Scientist: The target is UPF0235 protein C00003105_00029, from the unclassified ANME-2 cluster: MTITDAVKKSSNGVIIDLEVIPESKNVKIISGYNPWRKRITVKLTQPPQKGKANKQLINELSKILMVSESDITLISGQTSHKKTVLIKGMDVKQVLDLLKVFCYE

The starting binder is a nanobody, numbered sequentially rather than by an antibody scheme: QVQLQESGGGLVQAGGSLRLSCAASGRTFSIKTMGWFRQAPGTEREFVAAIIVISDTTYYADSVKGRFTISIDKAKNTVYLQMNSLKPEDTAVYYCAAVAQDPSGIVYYYWGQGTQVTVSS

Colleague: Every structure and binding effect we discuss is a computed prediction, not a measurement.

Scientist: Is this binder improved by Y109D?

Colleague: It appears not; predicted binding worsens sharply. The binder's Tyr109, in CDR3, rests against target Lys63, and with aspartate there is no reliable pose. An acid beside a lysine sounds attractive, but may not make up for the lost ring. The starting design remains our template.

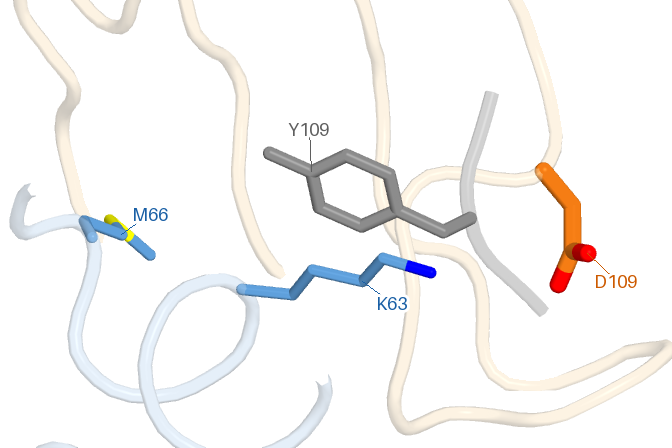
Y109D beside target Lys63 and Met66, with the old side chain gray, the new one orange and target residues blue. Throughout, dashed lines are the polar contacts of just the one model drawn; some don't hold up in repeat predictions, and the text doesn't count them.

Scientist: Predict the direction in which A50F shifts affinity.

Colleague: Neither direction; predicted affinity is about the same. Binder Ala50, in CDR2, touches target Met66. Phenylalanine also reaches target Leu98, but binder Phe47 loses its contact with Met66, so gain and loss may cancel. Ala50 stays.

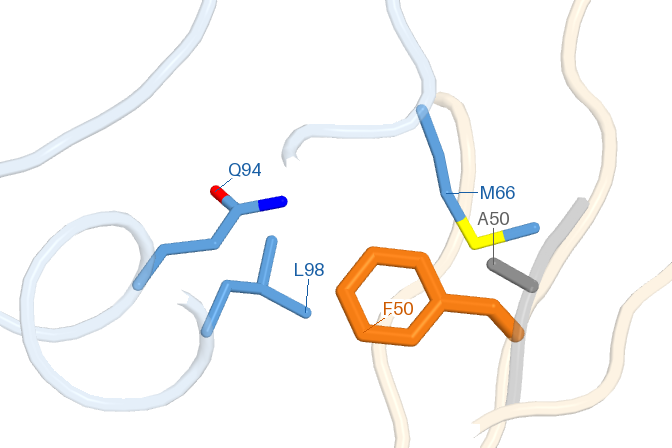
A50F with target Met66, Gln94 and Leu98.

Scientist: Suppose someone swaps in S30I. Is that an upgrade?

Colleague: No, more of a wash in the predictions. Neither side chain at this CDR1 position makes lasting contact with the target, so the added hydrophobic surface probably goes unused. The template is unchanged.

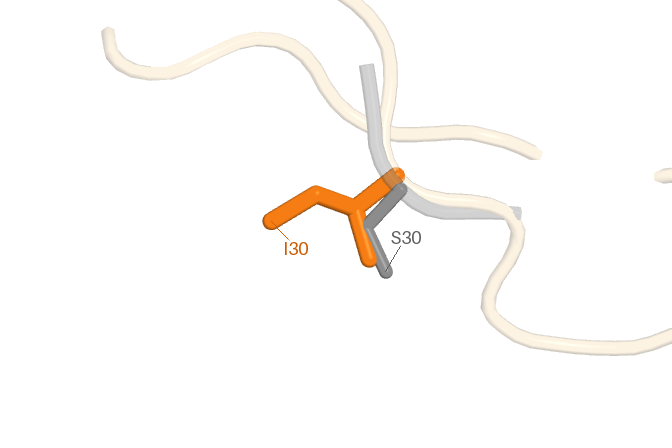
S30I, with no target residue near enough to draw.

Scientist: Is the binder improved by D56G/A97P/S104N?

Colleague: It appears so; predicted binding improves, and this becomes the template. Position 56 in CDR2 stays off the interface. In CDR3, Pro97 grazes target Met66, and Asn104 keeps serine's backbone hydrogen bond to target Lys28. In the binder's framework, Phe37 gains contact with target Val67, and Arg45 a backbone hydrogen bond to target Ser68. The framework may sit better, though no single mutation can take the credit.

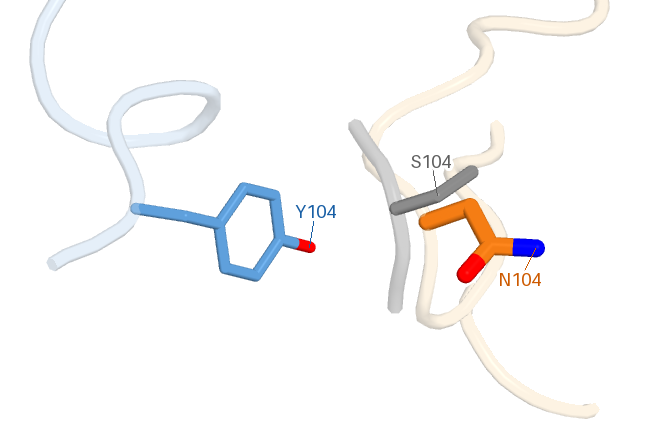
The binder's S104N beside the target's Tyr104.

Scientist: Which way does K32W/M34V shift affinity?

Colleague: Downward; predicted affinity drops steeply, and neither is kept. In the template's CDR1, Lys32 lies against target Val101 and Phe102, while Met34 only brushes target Met66. The variant has no dependable pose. Tryptophan may be too bulky, but the mutations aren't separated here.

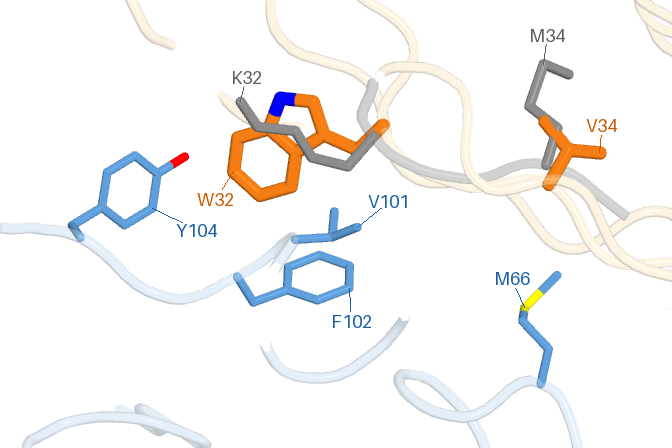
K32W/M34V laid onto the template's pose, with target Met66, Val101, Phe102 and Tyr104.

Scientist: Would swapping in I52F/Y59W/Q101L be an upgrade?

Colleague: No, a large predicted downgrade, so the template stands. Binder Ile52 nestles against target Asp97, Leu98 and Val101. Binder Tyr59 hydrogen-bonds to that Asp97, and binder Gln101 to the backbone of target Phe102. Bigger rings may crowd the helix, and leucine's side chain cannot hydrogen-bond, but without a credible pose the cause is uncertain.

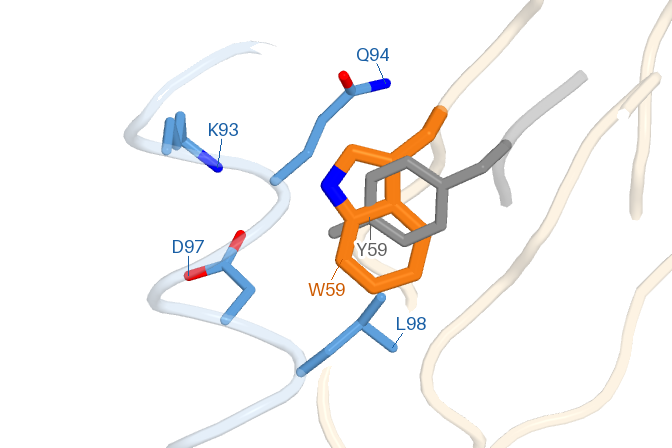
Y59W with target Lys93, Gln94, Asp97 and Leu98.

Scientist: Is the binder improved by Y109R?

Colleague: It appears so; predicted binding improves greatly. Arginine keeps tyrosine's contact with target Lys63 and adds a hydrogen bond to target Ser62. Binder Val99 and Val107 also settle against Lys63. Despite the like charges, arginine's long stem can plausibly lie along the lysine while its tip reaches the serine. Arg109 joins the template.

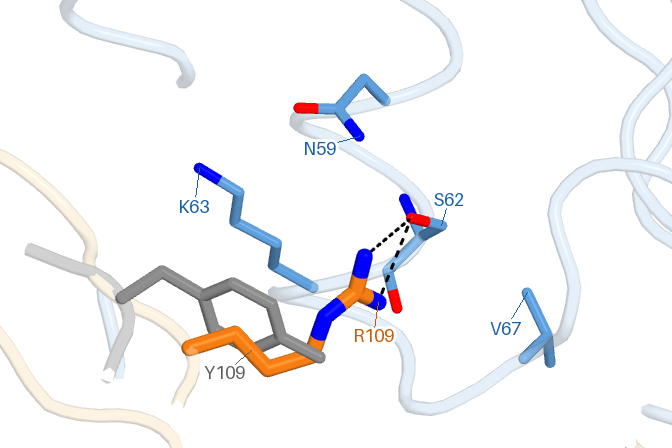
Y109R with target Asn59, Ser62, Lys63 and Val67.

Scientist: Predict how T57I shifts affinity.

Colleague: Neither way; computed affinity is essentially unchanged. Both threonine and isoleucine at this CDR2 position merely skim target Asp97. Binder Val99 picks up contact with target Met66, to no evident benefit. Thr57 stays.

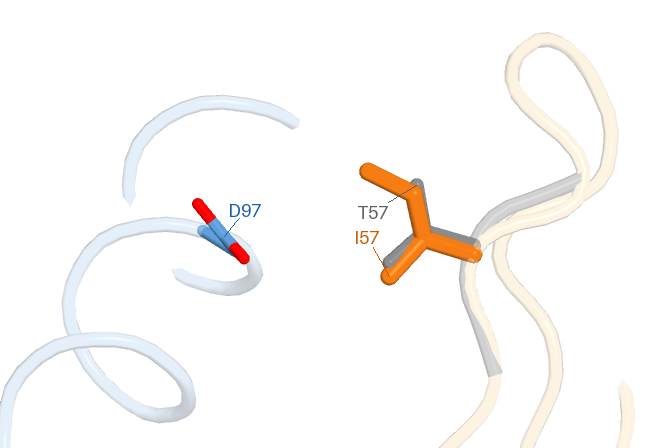
T57I beside target Asp97.

Scientist: Suppose someone swaps in K32S/G105A. An upgrade?

Colleague: No, a severe predicted downgrade, with no trustworthy pose, and both are dropped. Serine probably cannot replace the binder lysine's long carbon chain against target Val101 and Phe102. Binder Gly105 hardly reaches target Val27, but alanine could restrict the shape of CDR3, so either mutation might be responsible.

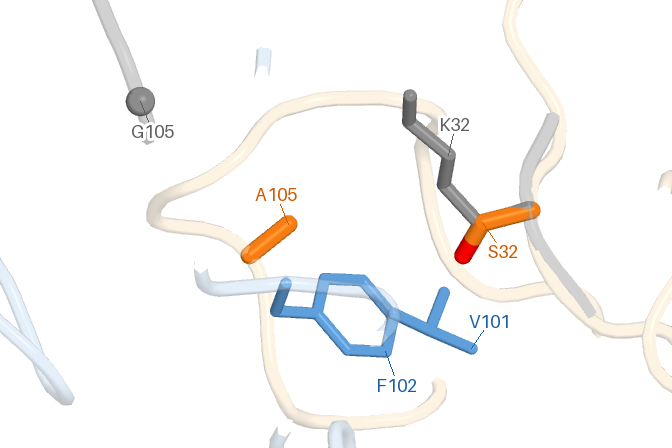
K32S/G105A laid onto the template's pose, with target Val101 and Phe102.

Scientist: Does V107K improve the binder?

Colleague: It appears not; modelled binding is much weaker. Binder Val107, in CDR3, sits against target Lys63, Ile64 and Phe102. Lysine keeps those neighbours and adds a backbone hydrogen bond to Lys63, but binder Gln101 loses its bond to the Phe102 backbone. This largely hydrophobic spot probably accommodates a long, charged residue poorly. Val107 stays.

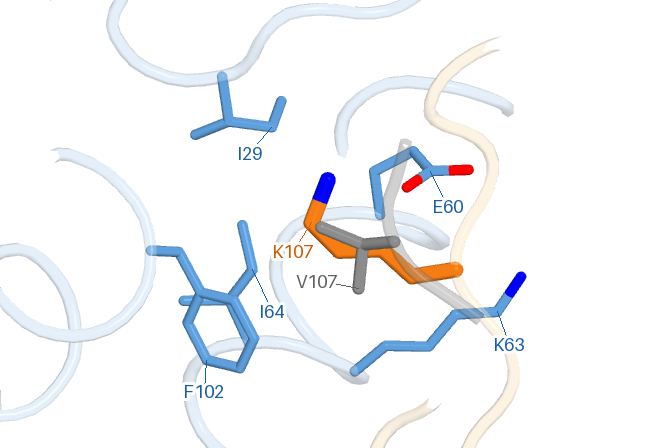
V107K with target Ile29, Glu60, Lys63, Ile64 and Phe102.

Scientist: In which direction does Y59G/R109Y move affinity?

Colleague: Downward; predicted affinity falls a long way, and no clear pose emerges. Glycine removes the ring that meets target Gln94 and hydrogen-bonds to target Asp97, while R109Y gives up the arginine that bonds to target Ser62. Both losses may matter, and the template stands.

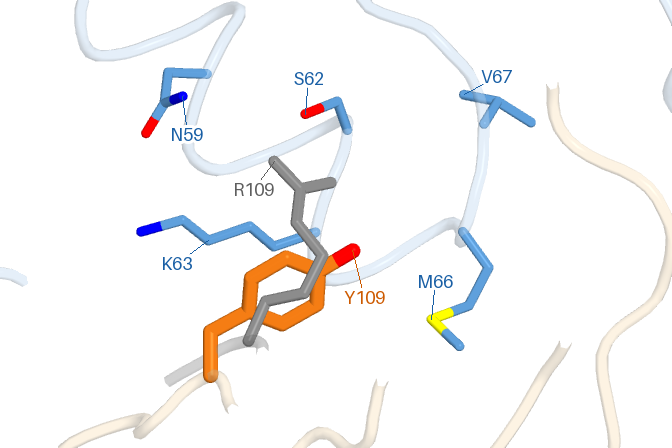
R109Y with target Asn59, Ser62, Lys63, Met66 and Val67.

Scientist: Would I52Q/R109I be an upgrade?

Colleague: No, a major predicted downgrade, so neither is kept. The pose is uncertain, leaving only inference: glutamine puts a polar group where isoleucine meets target Leu98 and Val101, and an isoleucine side chain at 109 cannot hydrogen-bond to target Ser62.

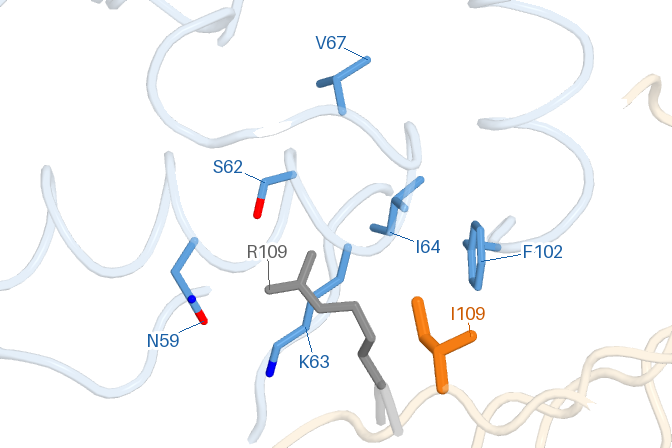
R109I with target Asn59, Ser62, Lys63, Ile64, Val67 and Phe102.

Scientist: Is the binder improved by M34V/Y59R?

Colleague: It appears so; predicted binding strengthens, and both enter the template. Binder Arg59 trades tyrosine's bond to target Asp97 for hydrogen bonds to the backbone of target Leu65 and Met66, and lies against target Met90 and Gln94. Arginine's tip is well suited to backbone carbonyls. Binder Val34, like methionine, only grazes Met66, though it may still contribute. Its presence here suggests that K32W is the main problem in K32W/M34V.

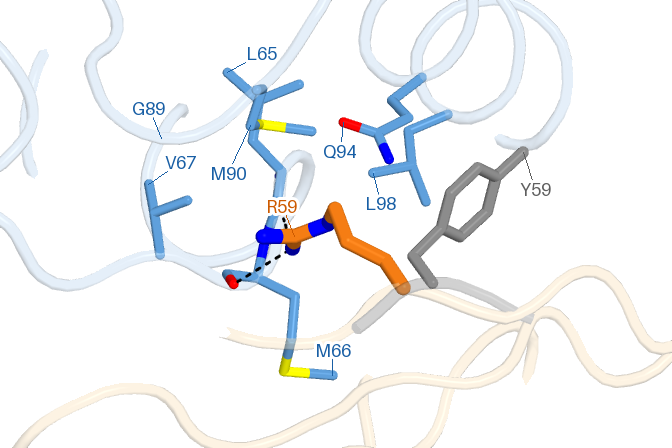
Y59R with target Leu65, Met66, Val67, Gly89, Met90, Gln94 and Leu98.

Scientist: Predict the direction for R59V/R109T.

Colleague: Downward; expected affinity drops heavily. Binder Val59 loses the backbone bonds and scarcely reaches target Met66. Binder Thr109 hydrogen-bonds to target Lys63 instead of Ser62, and binder Arg45 lets go of target Ser68. These short residues seem to lack the necessary reach, so both arginines stay.

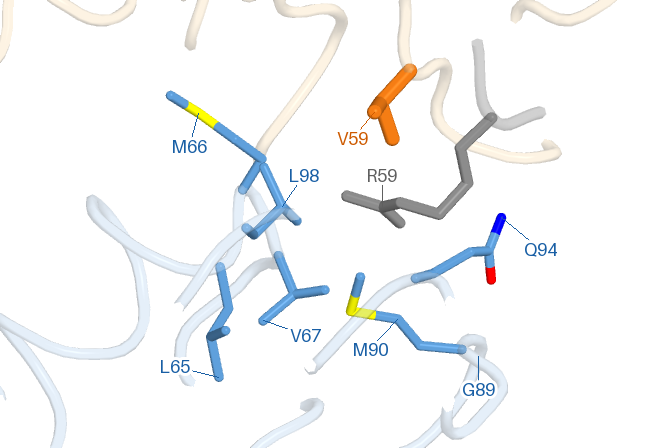
R59V with target Leu65, Met66, Val67, Gly89, Met90, Gln94 and Leu98.

Scientist: Suppose someone swaps in G35M. Is that an upgrade?

Colleague: No, a large downgrade in predicted binding. Binder Gly35, in CDR1, only just meets target Met66. Methionine makes fuller contact, but binder Phe37 loses target Met66 and Val67, and binder Arg45 loses its bond to target Ser68. Filling this space apparently displaces the framework. Gly35 stays.

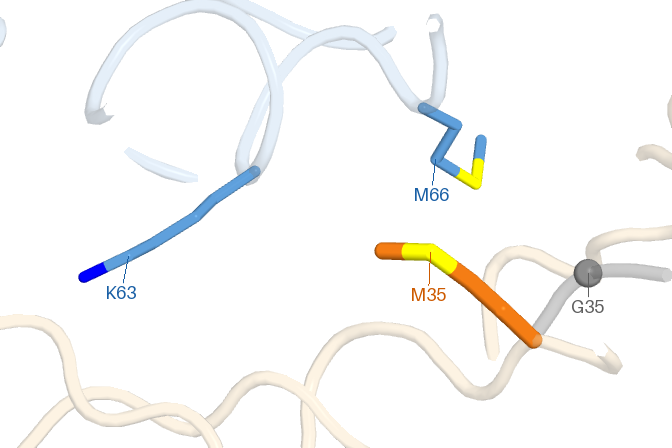
G35M with target Lys63 and Met66.

Scientist: Does K32N/I106V/R109Y improve the binder?

Colleague: It appears not; predicted binding is far weaker, and the template stands. Binder Asn32 still touches target Val101 and Phe102, and Val106 in CDR3 meets target Lys28. But Tyr109 lacks the bond to target Ser62, binder Val99 and Val107 leave target Lys63, and Val99 also leaves target Met66. This resembles Y109R undone, although the other mutations may add to the loss.

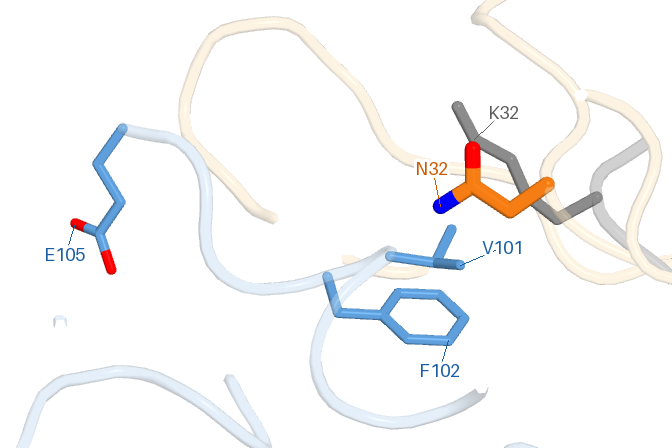
K32N with target Val101, Phe102 and Glu105.

Scientist: Which way does G35Y shift affinity?

Colleague: Downward; computed affinity drops sharply, so glycine stays. Tyrosine presses on target Met66 and the binder shifts. CDR3 gains hydrogen bonds to target Ser62 and Lys63, but framework Phe37, Arg45 and Phe47 lose target Val67, Ser68 and Met66, respectively. As with methionine, bulk here seems to cost more than it gains.

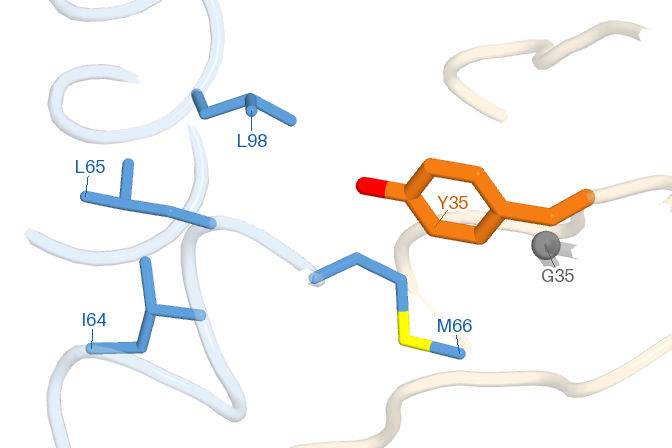
G35Y with target Ile64, Leu65, Met66 and Leu98.

Scientist: Would swapping in R59Y/Q101L/R109D be an upgrade?

Colleague: No, a predicted downgrade, and none is kept. Binder Tyr59 bonds to target Asp97 in place of the target backbone. Binder Leu101 and Asp109 still touch target Phe102 and Lys63, respectively, but both positions lose their hydrogen bonds, which probably contributes. The contacts don't explain why this setback is milder than that of Y109D alone.

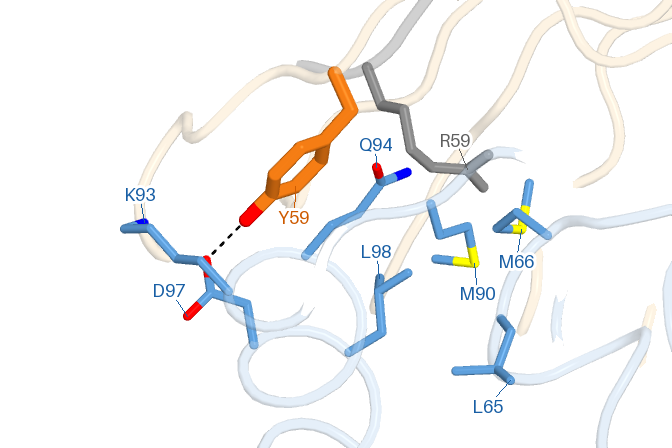
R59Y with target Leu65, Met66, Met90, Lys93, Gln94, Asp97 and Leu98.

Scientist: Is the binder improved by V34I?

Colleague: It appears not; predicted binding hardly changes. Either residue only brushes target Met66, so the extra carbon probably adds little. Val34 stays.

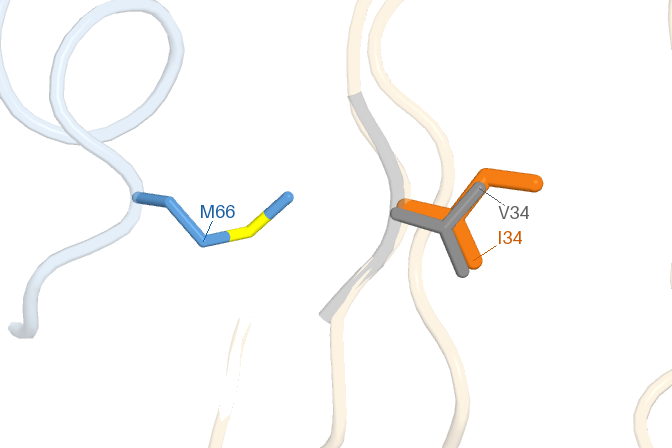
V34I beside target Met66.

Scientist: Which design comes out best overall?

Colleague: The one carrying M34V/D56G/Y59R/A97P/S104N/Y109R, which has a confidently modelled interface and is predicted to bind far better than the start: QVQLQESGGGLVQAGGSLRLSCAASGRTFSIKTVGWFRQAPGTEREFVAAIIVISGTTRYADSVKGRFTISIDKAKNTVYLQMNSLKPEDTAVYYCPAVAQDPNGIVYRYWGQGTQVTVSS

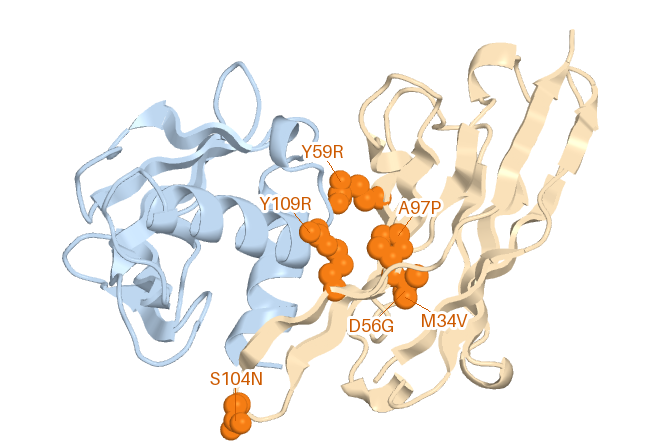
The whole final complex, with the target pale blue, the binder pale orange and side chains that differ from the start as orange spheres.

Scientist: So what does this target want from a binder?

Colleague: The predictions favor hydrophobic contact flanked by long hydrogen-bond donors. Binder Phe37, Phe47, Ala50 and Val99 gather around target Met66. Binder Ile52, Val107 and the stem of Lys32 cover the patch formed by target Leu98, Val101 and Phe102.

Among the binder's donors, Arg109 has the clearest support, reaching target Ser62 while lying along Lys63. Arg59 bonds to the target backbone at Leu65 and Met66, and Gln101 at Phe102, though the evidence for both comes from combined mutations. Framework Glu44 and Arg45 add bonds to target Ser70 and Ser68.

The predictions argue against bulk at binder position 35, lysine at 107, and combinations that replace Lys32, Ile52, Gln101 or either new arginine. Larger hydrophobic residues at 30, 34, 50 and 57 bring no clear gain. Added contact seems worthwhile only when the main framework and CDR3 contacts survive.